Q: The target is a TIGR02391 family protein from Streptomyces: MPSQSENFRQLSLDGRDLAKDPQGVTRFEARQRLSGPLHPALEDTVRTNFDLGDYETACFAAMKAVEVAVRDASGLDNSLVGVKLMRVAFAPHQNGKAGGPLADAGAEGGEQEAASALFAGAIGAYKNPASHRTVDFDDPIEAAEIIHFADLLLRQVERAKDRQAATTT

The starting minibinder is: MEIDDVNVYKRKPDGVYYFSLFIRRKGKEHVVAVEVDDSIRIIGSNADEEIEEYALEIVREILQ

A model of the two together, with the target as the first chain:
Amino acid sequence: MPSQSENFRQLSLDGRDLAKDPQGVTRFEARQRLSGPLHPALEDTVRTNFDLGDYETACFAAMKAVEVAVRDASGLDNSLVGVKLMRVAFAPHQNGKAGGPLADAGAEGGEQEAASALFAGAIGAYKNPASHRTVDFDDPIEAAEIIHFADLLLRQVERAKDRQAATTT
Amino acid sequence: MEIDDVNVYKRKPDGVYYFSLFIRRKGKEHVVAVEVDDSIRIIGSNADEEIEEYALEIVREILQ
């Protein structure tokens, strides 16, 4: 069996892409940053669009995957979208009042508020049409960074799901 | 078929293999994305059929 150490072969790429195509250097670096596994929600559409160089589509798909994961994990209705969905899903628990389905009741209020702000901010900044003003979609490195951010958020959703499962067993 | 180089990335995030294949032929890079679960499927490509079949052959050899 061929070794998986061939995740990246440098013999031809360095000699040809670097000499003739400066964007080839940037694409190479971005691909290296994403060469490891991502959350499964990012490995079909998001990875494929990134590999094909459609960074805008890849980044929007990545943040859409976060939104879908939050809705699915929270059980909240399809009428809740975007930033509002995040704020409802992660609403902090307060003084015996139940918070959102994904909020960690065992955490301090400030930590719960930080999680709410984090998800709301991510969706607002990167799934919103205004993101064209704050994101350079011609930059494969920035696209890779946004996709990694979506991966981190999806891991936090998995932790929230694990907390839910623990309270129902 | 004259292949200049091949770069292959393999990932298995949750029991499914994903391959990103970057195949250079006659100075032009082609991309083939492959998913493997119960079957081997191309899930994205800017390559022609000949390069796509070559990509699938590589995937099958890696998975033997």
């Amino acid at each position: 069996m061929p070794s998986q150490s061939e995740n990246f072969r440098q013999l031809s790429l360095d000699g040809r892409d670097l000499a003739k195509d400066p964007q080839g250097v940037t694409r190479f670096e971005a691909r290296q940053r994403l060469s490891g596994p991502l959350h499964p929600a990012l490995e079909d559409t998001v990875r494929t669009n990134f590999d094909l160089g459609d960074y805008e589509t890849a980044c929007f798909a990545a943040m859409k995957a976060v939104e879908v994961a939050v809705r699915d994990a929270s059980g909240l209705d399809n009428s809740l979208v975007g930033v509002k969905l995040m704020r409802v899903a992660f609403a902090p628990h307060q003084n015996g009042k139940a918070g959102g389905p994904l909020a960690d009741a065992g955490a301090e209020g400030g930590e719960q508020e930080a999680a709410s702000a984090l998800f709301a901010g991510a969706i607002g900044a990167y799934k919103n049409p205004a993101s064209h003003r704050t994101v350079d979609f011609d930059d494969p490195i920035e696209a890779a960074e946004i996709i990694h951010f979506a991966d981190l958020l999806l891991r936090q959703v998995e932790r929230a799901k694990d907390r839910q499962a623990a309270t129902t067993t | 078929m004259e292949i200049d180089d091949v770069n292959v990335y393999k990932r298995k995030p949750d029991g499914v293999y994903y391959f990103s294949l970057f195949i250079r032929r006659k100075g032009k890079e082609h991309v083939v994305a492959v998913e493997v679960d119960d079957s081997i499927r191309i899930i994205g490509s800017n390559a022609d059929e000949e390069i796509e079949e070559y990509a699938l052959e590589i995937v099958r050899e890696i998975l033997q």

A: All structures and binding changes here are computed predictions, not measurements.

Q: What does binder Glu35 to Lys do in the first round?

A: Predicted affinity is far higher, and this becomes the working design. Glu35, on strand 3, sits beside the target's Asp44, which is also negative. Lysine forms a salt bridge there, so the gain probably comes from turning repulsion into attraction. Binder strand 1 also gains backbone hydrogen bonds to target Glu6 and Phe8.

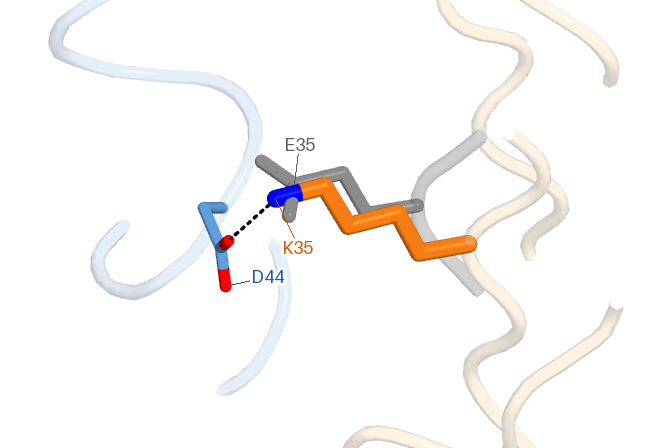
Binder Glu35 to Lys near target Asp44, with the old side chain gray, the new one orange and the target blue. Each close-up shows one of several predicted models, with close polar atoms joined by dashes; the description keeps to bonds found in a majority of the models.

Q: What about Asn7 to Ala with Phe22 to Ile?

A: The pair underperforms badly in silico. Position 7, on strand 1, only grazes the target either way. Phe22, on strand 2, lies against target Arg31 and Asp51, while isoleucine keeps only Arg31. Losing the broad ring may be the cost, but the substitutions aren't separated.

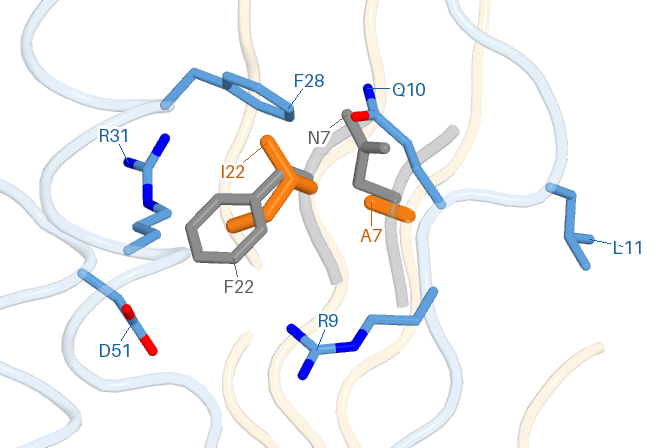
Binder Asn7 to Ala and Phe22 to Ile, with target Arg9, Gln10, Phe28, Arg31 and Asp51.

Q: And Asp4 to Val with Ile43 to Pro?

A: This variant is far less likely to bind, by the model, which cannot place it reliably. Asp4, on strand 1, has a backbone hydrogen bond to target Leu13, and Ile43, on strand 4, brushes target Asp44 and Thr48. Proline lacks a backbone NH and could disrupt its strand, though either substitution may contribute.

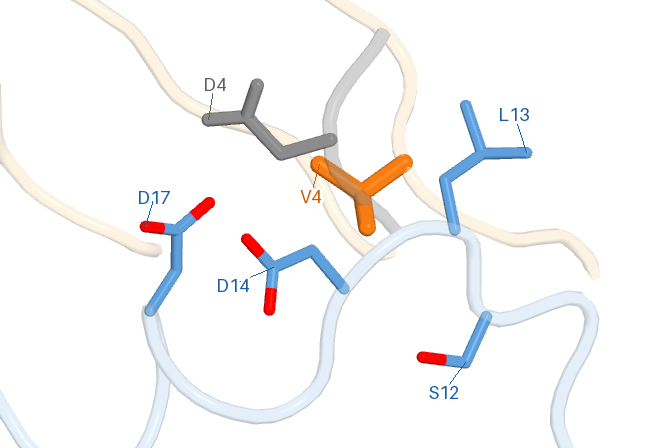
Binder Asp4 to Val, overlaid on the earlier design's pose, with target Ser12, Leu13, Asp14 and Asp17.

Q: How does Asn7 to Ser fare?

A: Predicted affinity is about the same, so Asn7 stays. Light contact with target Arg9 and Phe28 gives way to light contact with Leu11 and Ser12, suggesting a peripheral position.

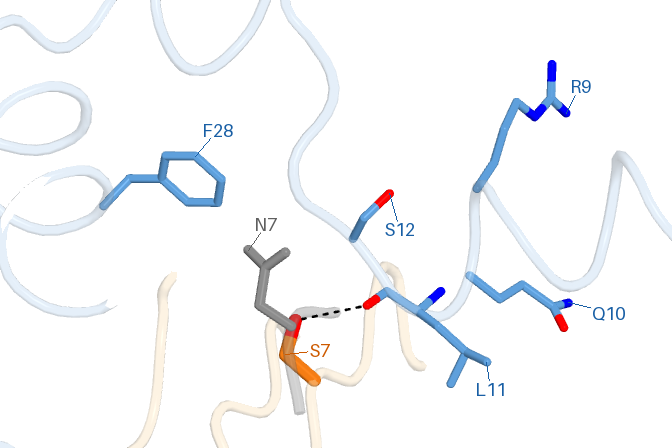
Binder Asn7 to Ser, with target Arg9, Leu11, Ser12 and Phe28.

Q: What comes of Val8 to Trp with Gly44 to Tyr?

A: Together they are computed to be highly unfavorable. Val8, on strand 1, rests against target Phe8 and shares a backbone hydrogen bond with it, whereas tryptophan hardly meets it. Tyr44, on strand 4, contacts target Thr48 and Leu52 more fully than glycine, but the binder shifts and loses hydrogen bonds to target Glu6 and Gln32. The combined bulk may not fit the original pose.

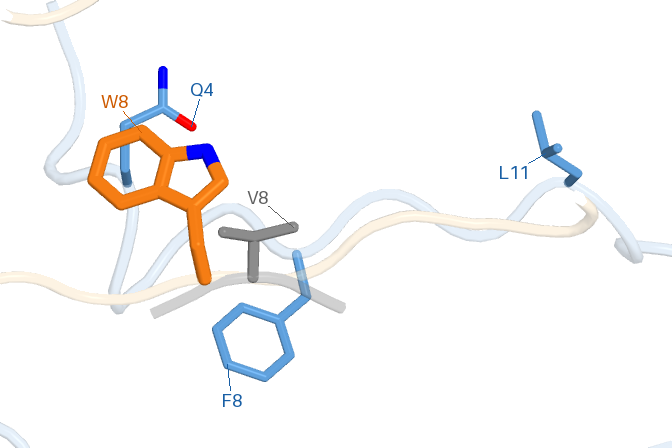
Binder Val8 to Trp, with target Gln4, Phe8 and Leu11.

Q: And Glu29 to Asp?

A: It is far inferior by the score. Glu29, on strand 3, forms salt bridges with target Arg27 and Arg31, while aspartate merely skims Arg27. The charge is the same, but a side chain one carbon shorter apparently cannot reach.

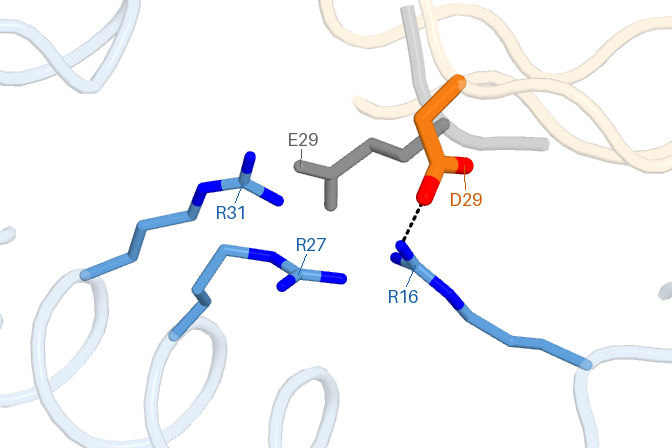
Binder Glu29 to Asp, with target Arg16, Arg27 and Arg31.

Q: What does Tyr9 to Leu do?

A: It is level by the score and isn't kept. Tyr9, on strand 1, touches target Asn7 and Ser35 and hydrogen-bonds to Gln32. Leucine retains only Ser35, and the backbone bonds to target Glu6 and Phe8 also go. The contacts don't explain why this costs so little.

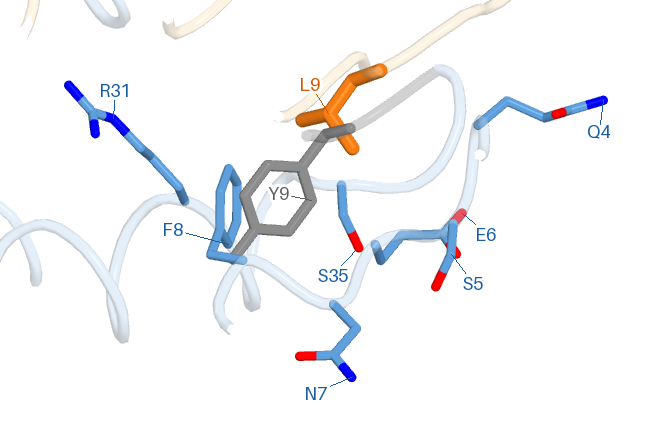
Binder Tyr9 to Leu, with target Glu6, Asn7, Phe8 and Ser35.

Q: How about Phe22 to Arg with Lys35 to Ser?

A: Predicted affinity is much lower, and no dependable pose emerges. Arginine replaces the ring lying against target Arg31 and Asp51, and serine cannot form lysine's salt bridge to target Asp44. Both could hurt, and this round can't divide the blame.

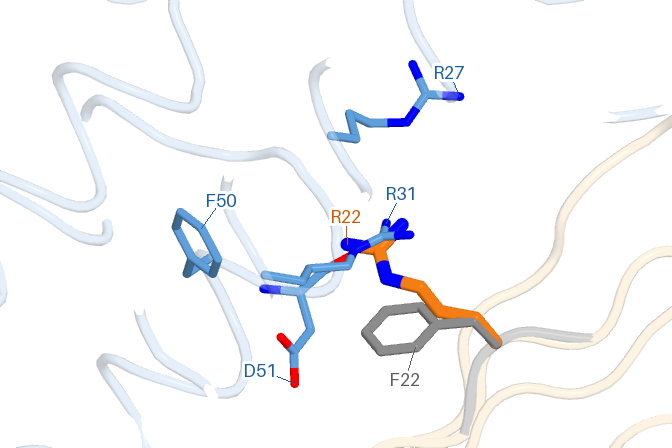
Binder Phe22 to Arg, overlaid on the earlier design's pose, with target Arg27, Arg31, Phe50 and Asp51.

Q: And Ile43 to Leu?

A: It outperforms the working design in silico and is carried forward with Lys35. Isoleucine only brushes target Asp44 and Thr48, whereas leucine settles against Asp44. The two are equal in size, so branching farther from the backbone probably fits better, although some contacts elsewhere change too.

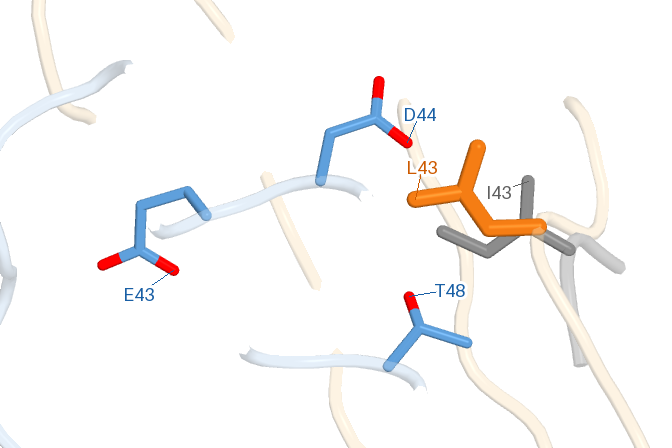
Binder Ile43 to Leu, with target Glu43, Asp44 and Thr48.

Q: What happens with Glu29 to Val?

A: The model makes it far less likely to bind. The salt bridge to target Arg31 disappears, and valine finds no lasting contact. Taken with the aspartate result, this suggests the position needs both charge and length.

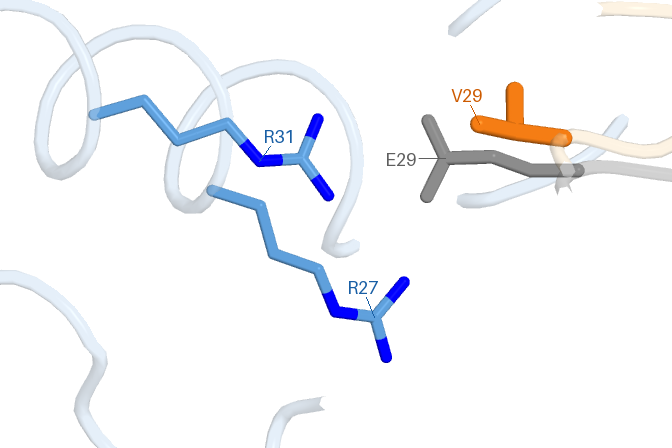
Binder Glu29 to Val, with target Arg27 and Arg31.

Q: And Val31 to Phe?

A: It underperforms by a wide margin in silico. Both side chains sit against target Asp51 and Leu52 from strand 3, so those contacts don't explain the drop. The ring may crowd a snug site, and binder Arg24 now lies near the like-charged target Arg16.

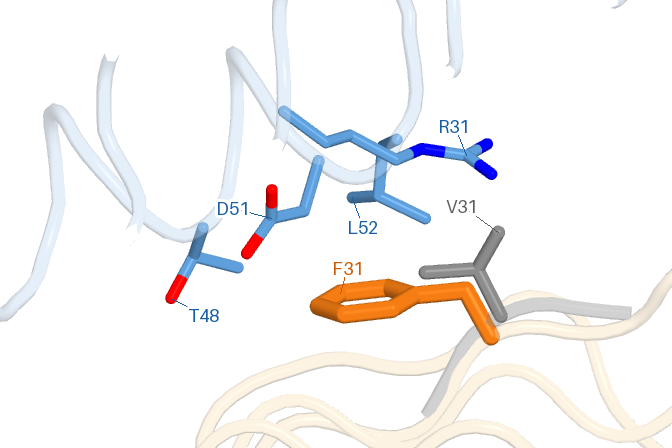
Binder Val31 to Phe, with target Arg31, Thr48, Asp51 and Leu52.

Q: What about Pro13 to Val with Asp14 to Glu?

A: The pair is superior by the score, and both join the working design. Pro13, on strand 1, touches only target Glu43, while valine also meets Pro37 and Pro40. Position 14, in the adjoining loop, contacts target Pro40 either way. Broader nonpolar packing is a plausible reason, though neither substitution is tested alone.

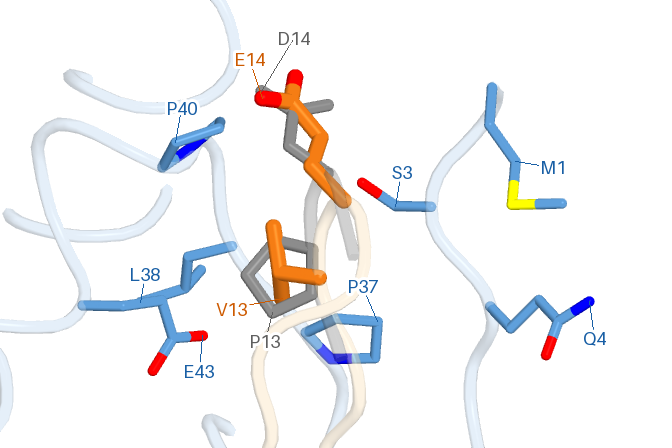
Binder Pro13 to Val and Asp14 to Glu, with target Pro37, Pro40 and Glu43.

Q: How does Arg11 to Thr do?

A: It is computed to be neutral, and Arg11 stays. This strand 1 arginine has a salt bridge with target Glu43 but sits near the positive target Arg47. Threonine hydrogen-bonds to Glu43 and still touches target Gly36 and Pro37, so lost attraction and relieved repulsion may cancel.

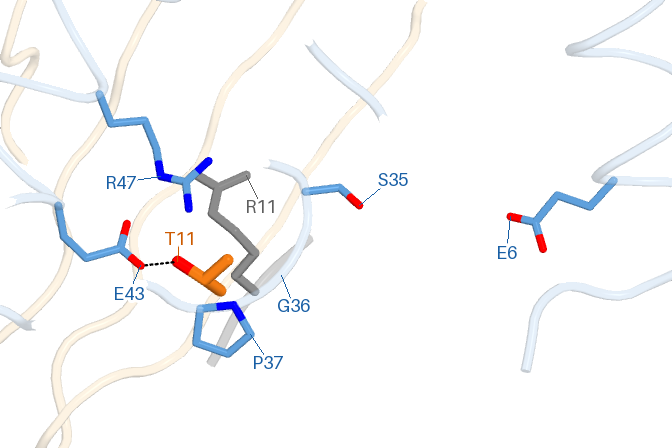
Binder Arg11 to Thr, with target Gly36, Pro37, Glu43 and Arg47.

Q: And Phe22 to Arg by itself?

A: Predicted affinity is far lower, even with Lys35 present. Packing against target Arg31 and Asp51 gives way to a positive charge beside Arg31. Losing the ring and adding repulsion probably both matter.

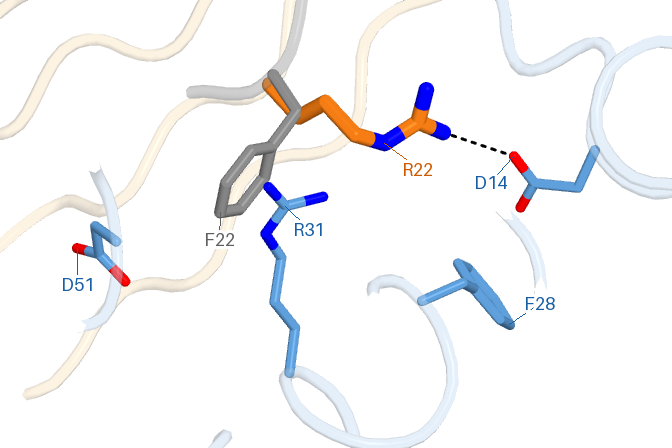
Binder Phe22 to Arg, with target Asp14, Phe28, Arg31 and Asp51.

Q: What does Ile58 to Val do?

A: It makes little difference in silico and is left out. Neither residue at this helix position keeps steady contact with the target.

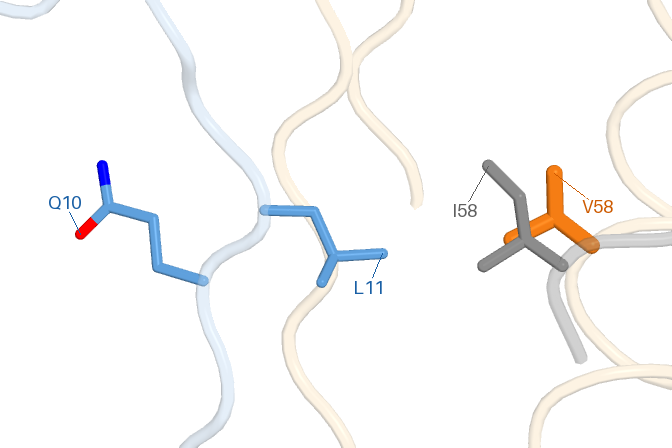
Binder Ile58 to Val, with target Gln10 and Leu11.

Q: And Ser45 to Thr?

A: By the model it is about as likely to bind, so Ser45 remains. Both residues graze target Leu52 from strand 4, and the added methyl seems to find little to do.

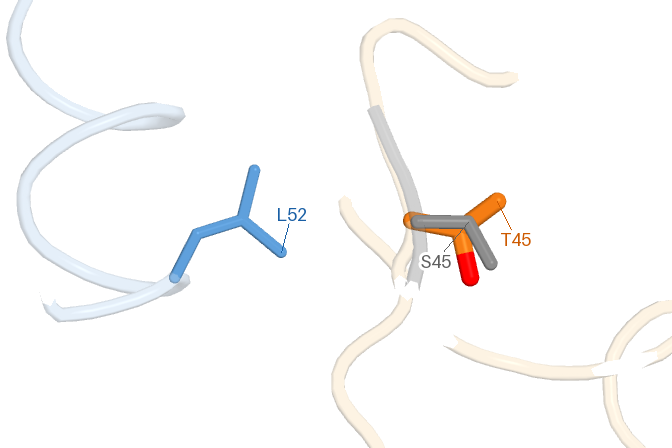
Binder Ser45 to Thr, with target Leu52.

Q: How about Arg11 to His?

A: It roughly ties by the score and isn't adopted. Histidine keeps the packing against target Gly36, Pro37, Glu43 and Arg47, and hydrogen bonds to Glu43 and Arg47 replace the charge interactions. As with threonine, the trade appears even.

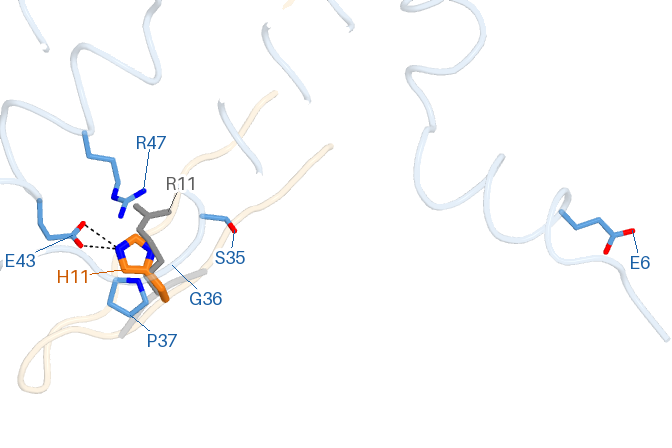
Binder Arg11 to His, with target Gly36, Pro37, Glu43 and Arg47.

Q: What comes of Glu14 to Met with Lys35 to Arg?

A: The combination is computed to be unfavorable. Methionine still touches target Pro40. Arginine keeps the salt bridge to target Asp44 but loses lysine's packing there, and binder Tyr18 loses its hydrogen bond to Asp44. The cause is uncertain, since the substitutions come together and Arg11 to Thr sheds those same contacts without penalty.

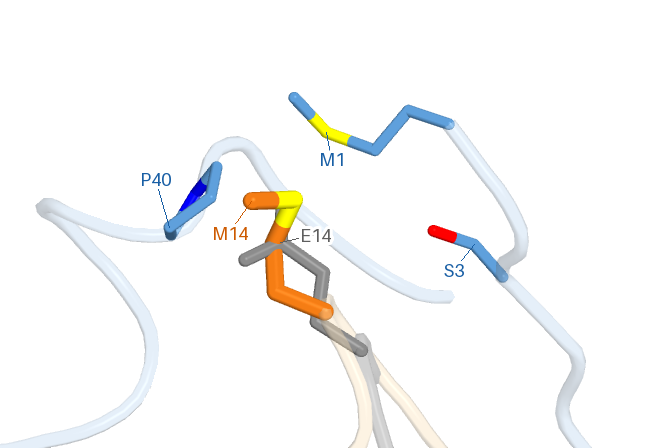
Binder Glu14 to Met, with target Met1, Ser3 and Pro40.

Q: And Lys10 to Pro?

A: Predicted affinity hardly moves, and Lys10 stays. This strand 1 lysine forms a salt bridge with target Glu6, while proline just brushes target Ser35. That bridge, made to a loop near the target's N-terminus, may be worth little.

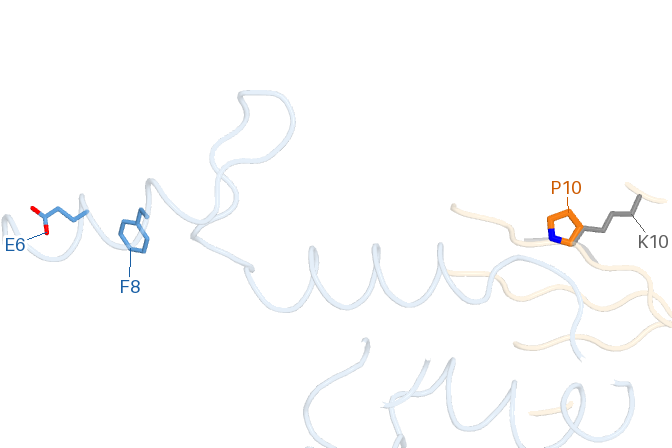
Binder Lys10 to Pro, with target Glu6 and Phe8.

Q: Which design is best overall?

A: The one carrying Glu35 to Lys, Ile43 to Leu, Pro13 to Val and Asp14 to Glu. It far outperforms the start in silico, and its interface is predicted with confidence: MEIDDVNVYKRKVEGVYYFSLFIRRKGKEHVVAVKVDDSIRILGSNADEEIEEYALEIVREILQ

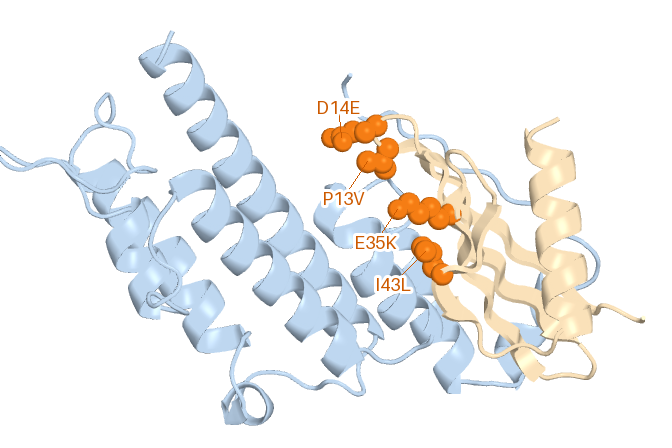
The final complex, with the target pale blue, the binder pale orange and side chains that differ from the start as orange spheres.

Q: What does this target want from a binder?

A: The predictions favor opposite charges that reach each other: binder Lys35 at target Asp44, and binder Glu29 at target Arg31. They also favor closely fitted packing, with the ring of Phe22 against target Arg31 and Asp51, a small Val31 against target Asp51 and Leu52, and Leu43 against target Asp44. Binder Val13 and Glu14 are favored as a pair near target Pro40. Binder positions 7, 9, 10, 11, 45 and 58 tolerate the single substitutions tried.

On the binder, the predictions argue against an acid at 35, a shorter acid or valine at 29, a positive charge at 22 and a large ring at 31. Proline at 43 and bulky aromatics at 8 and 44 also look risky, though that evidence comes only from paired substitutions.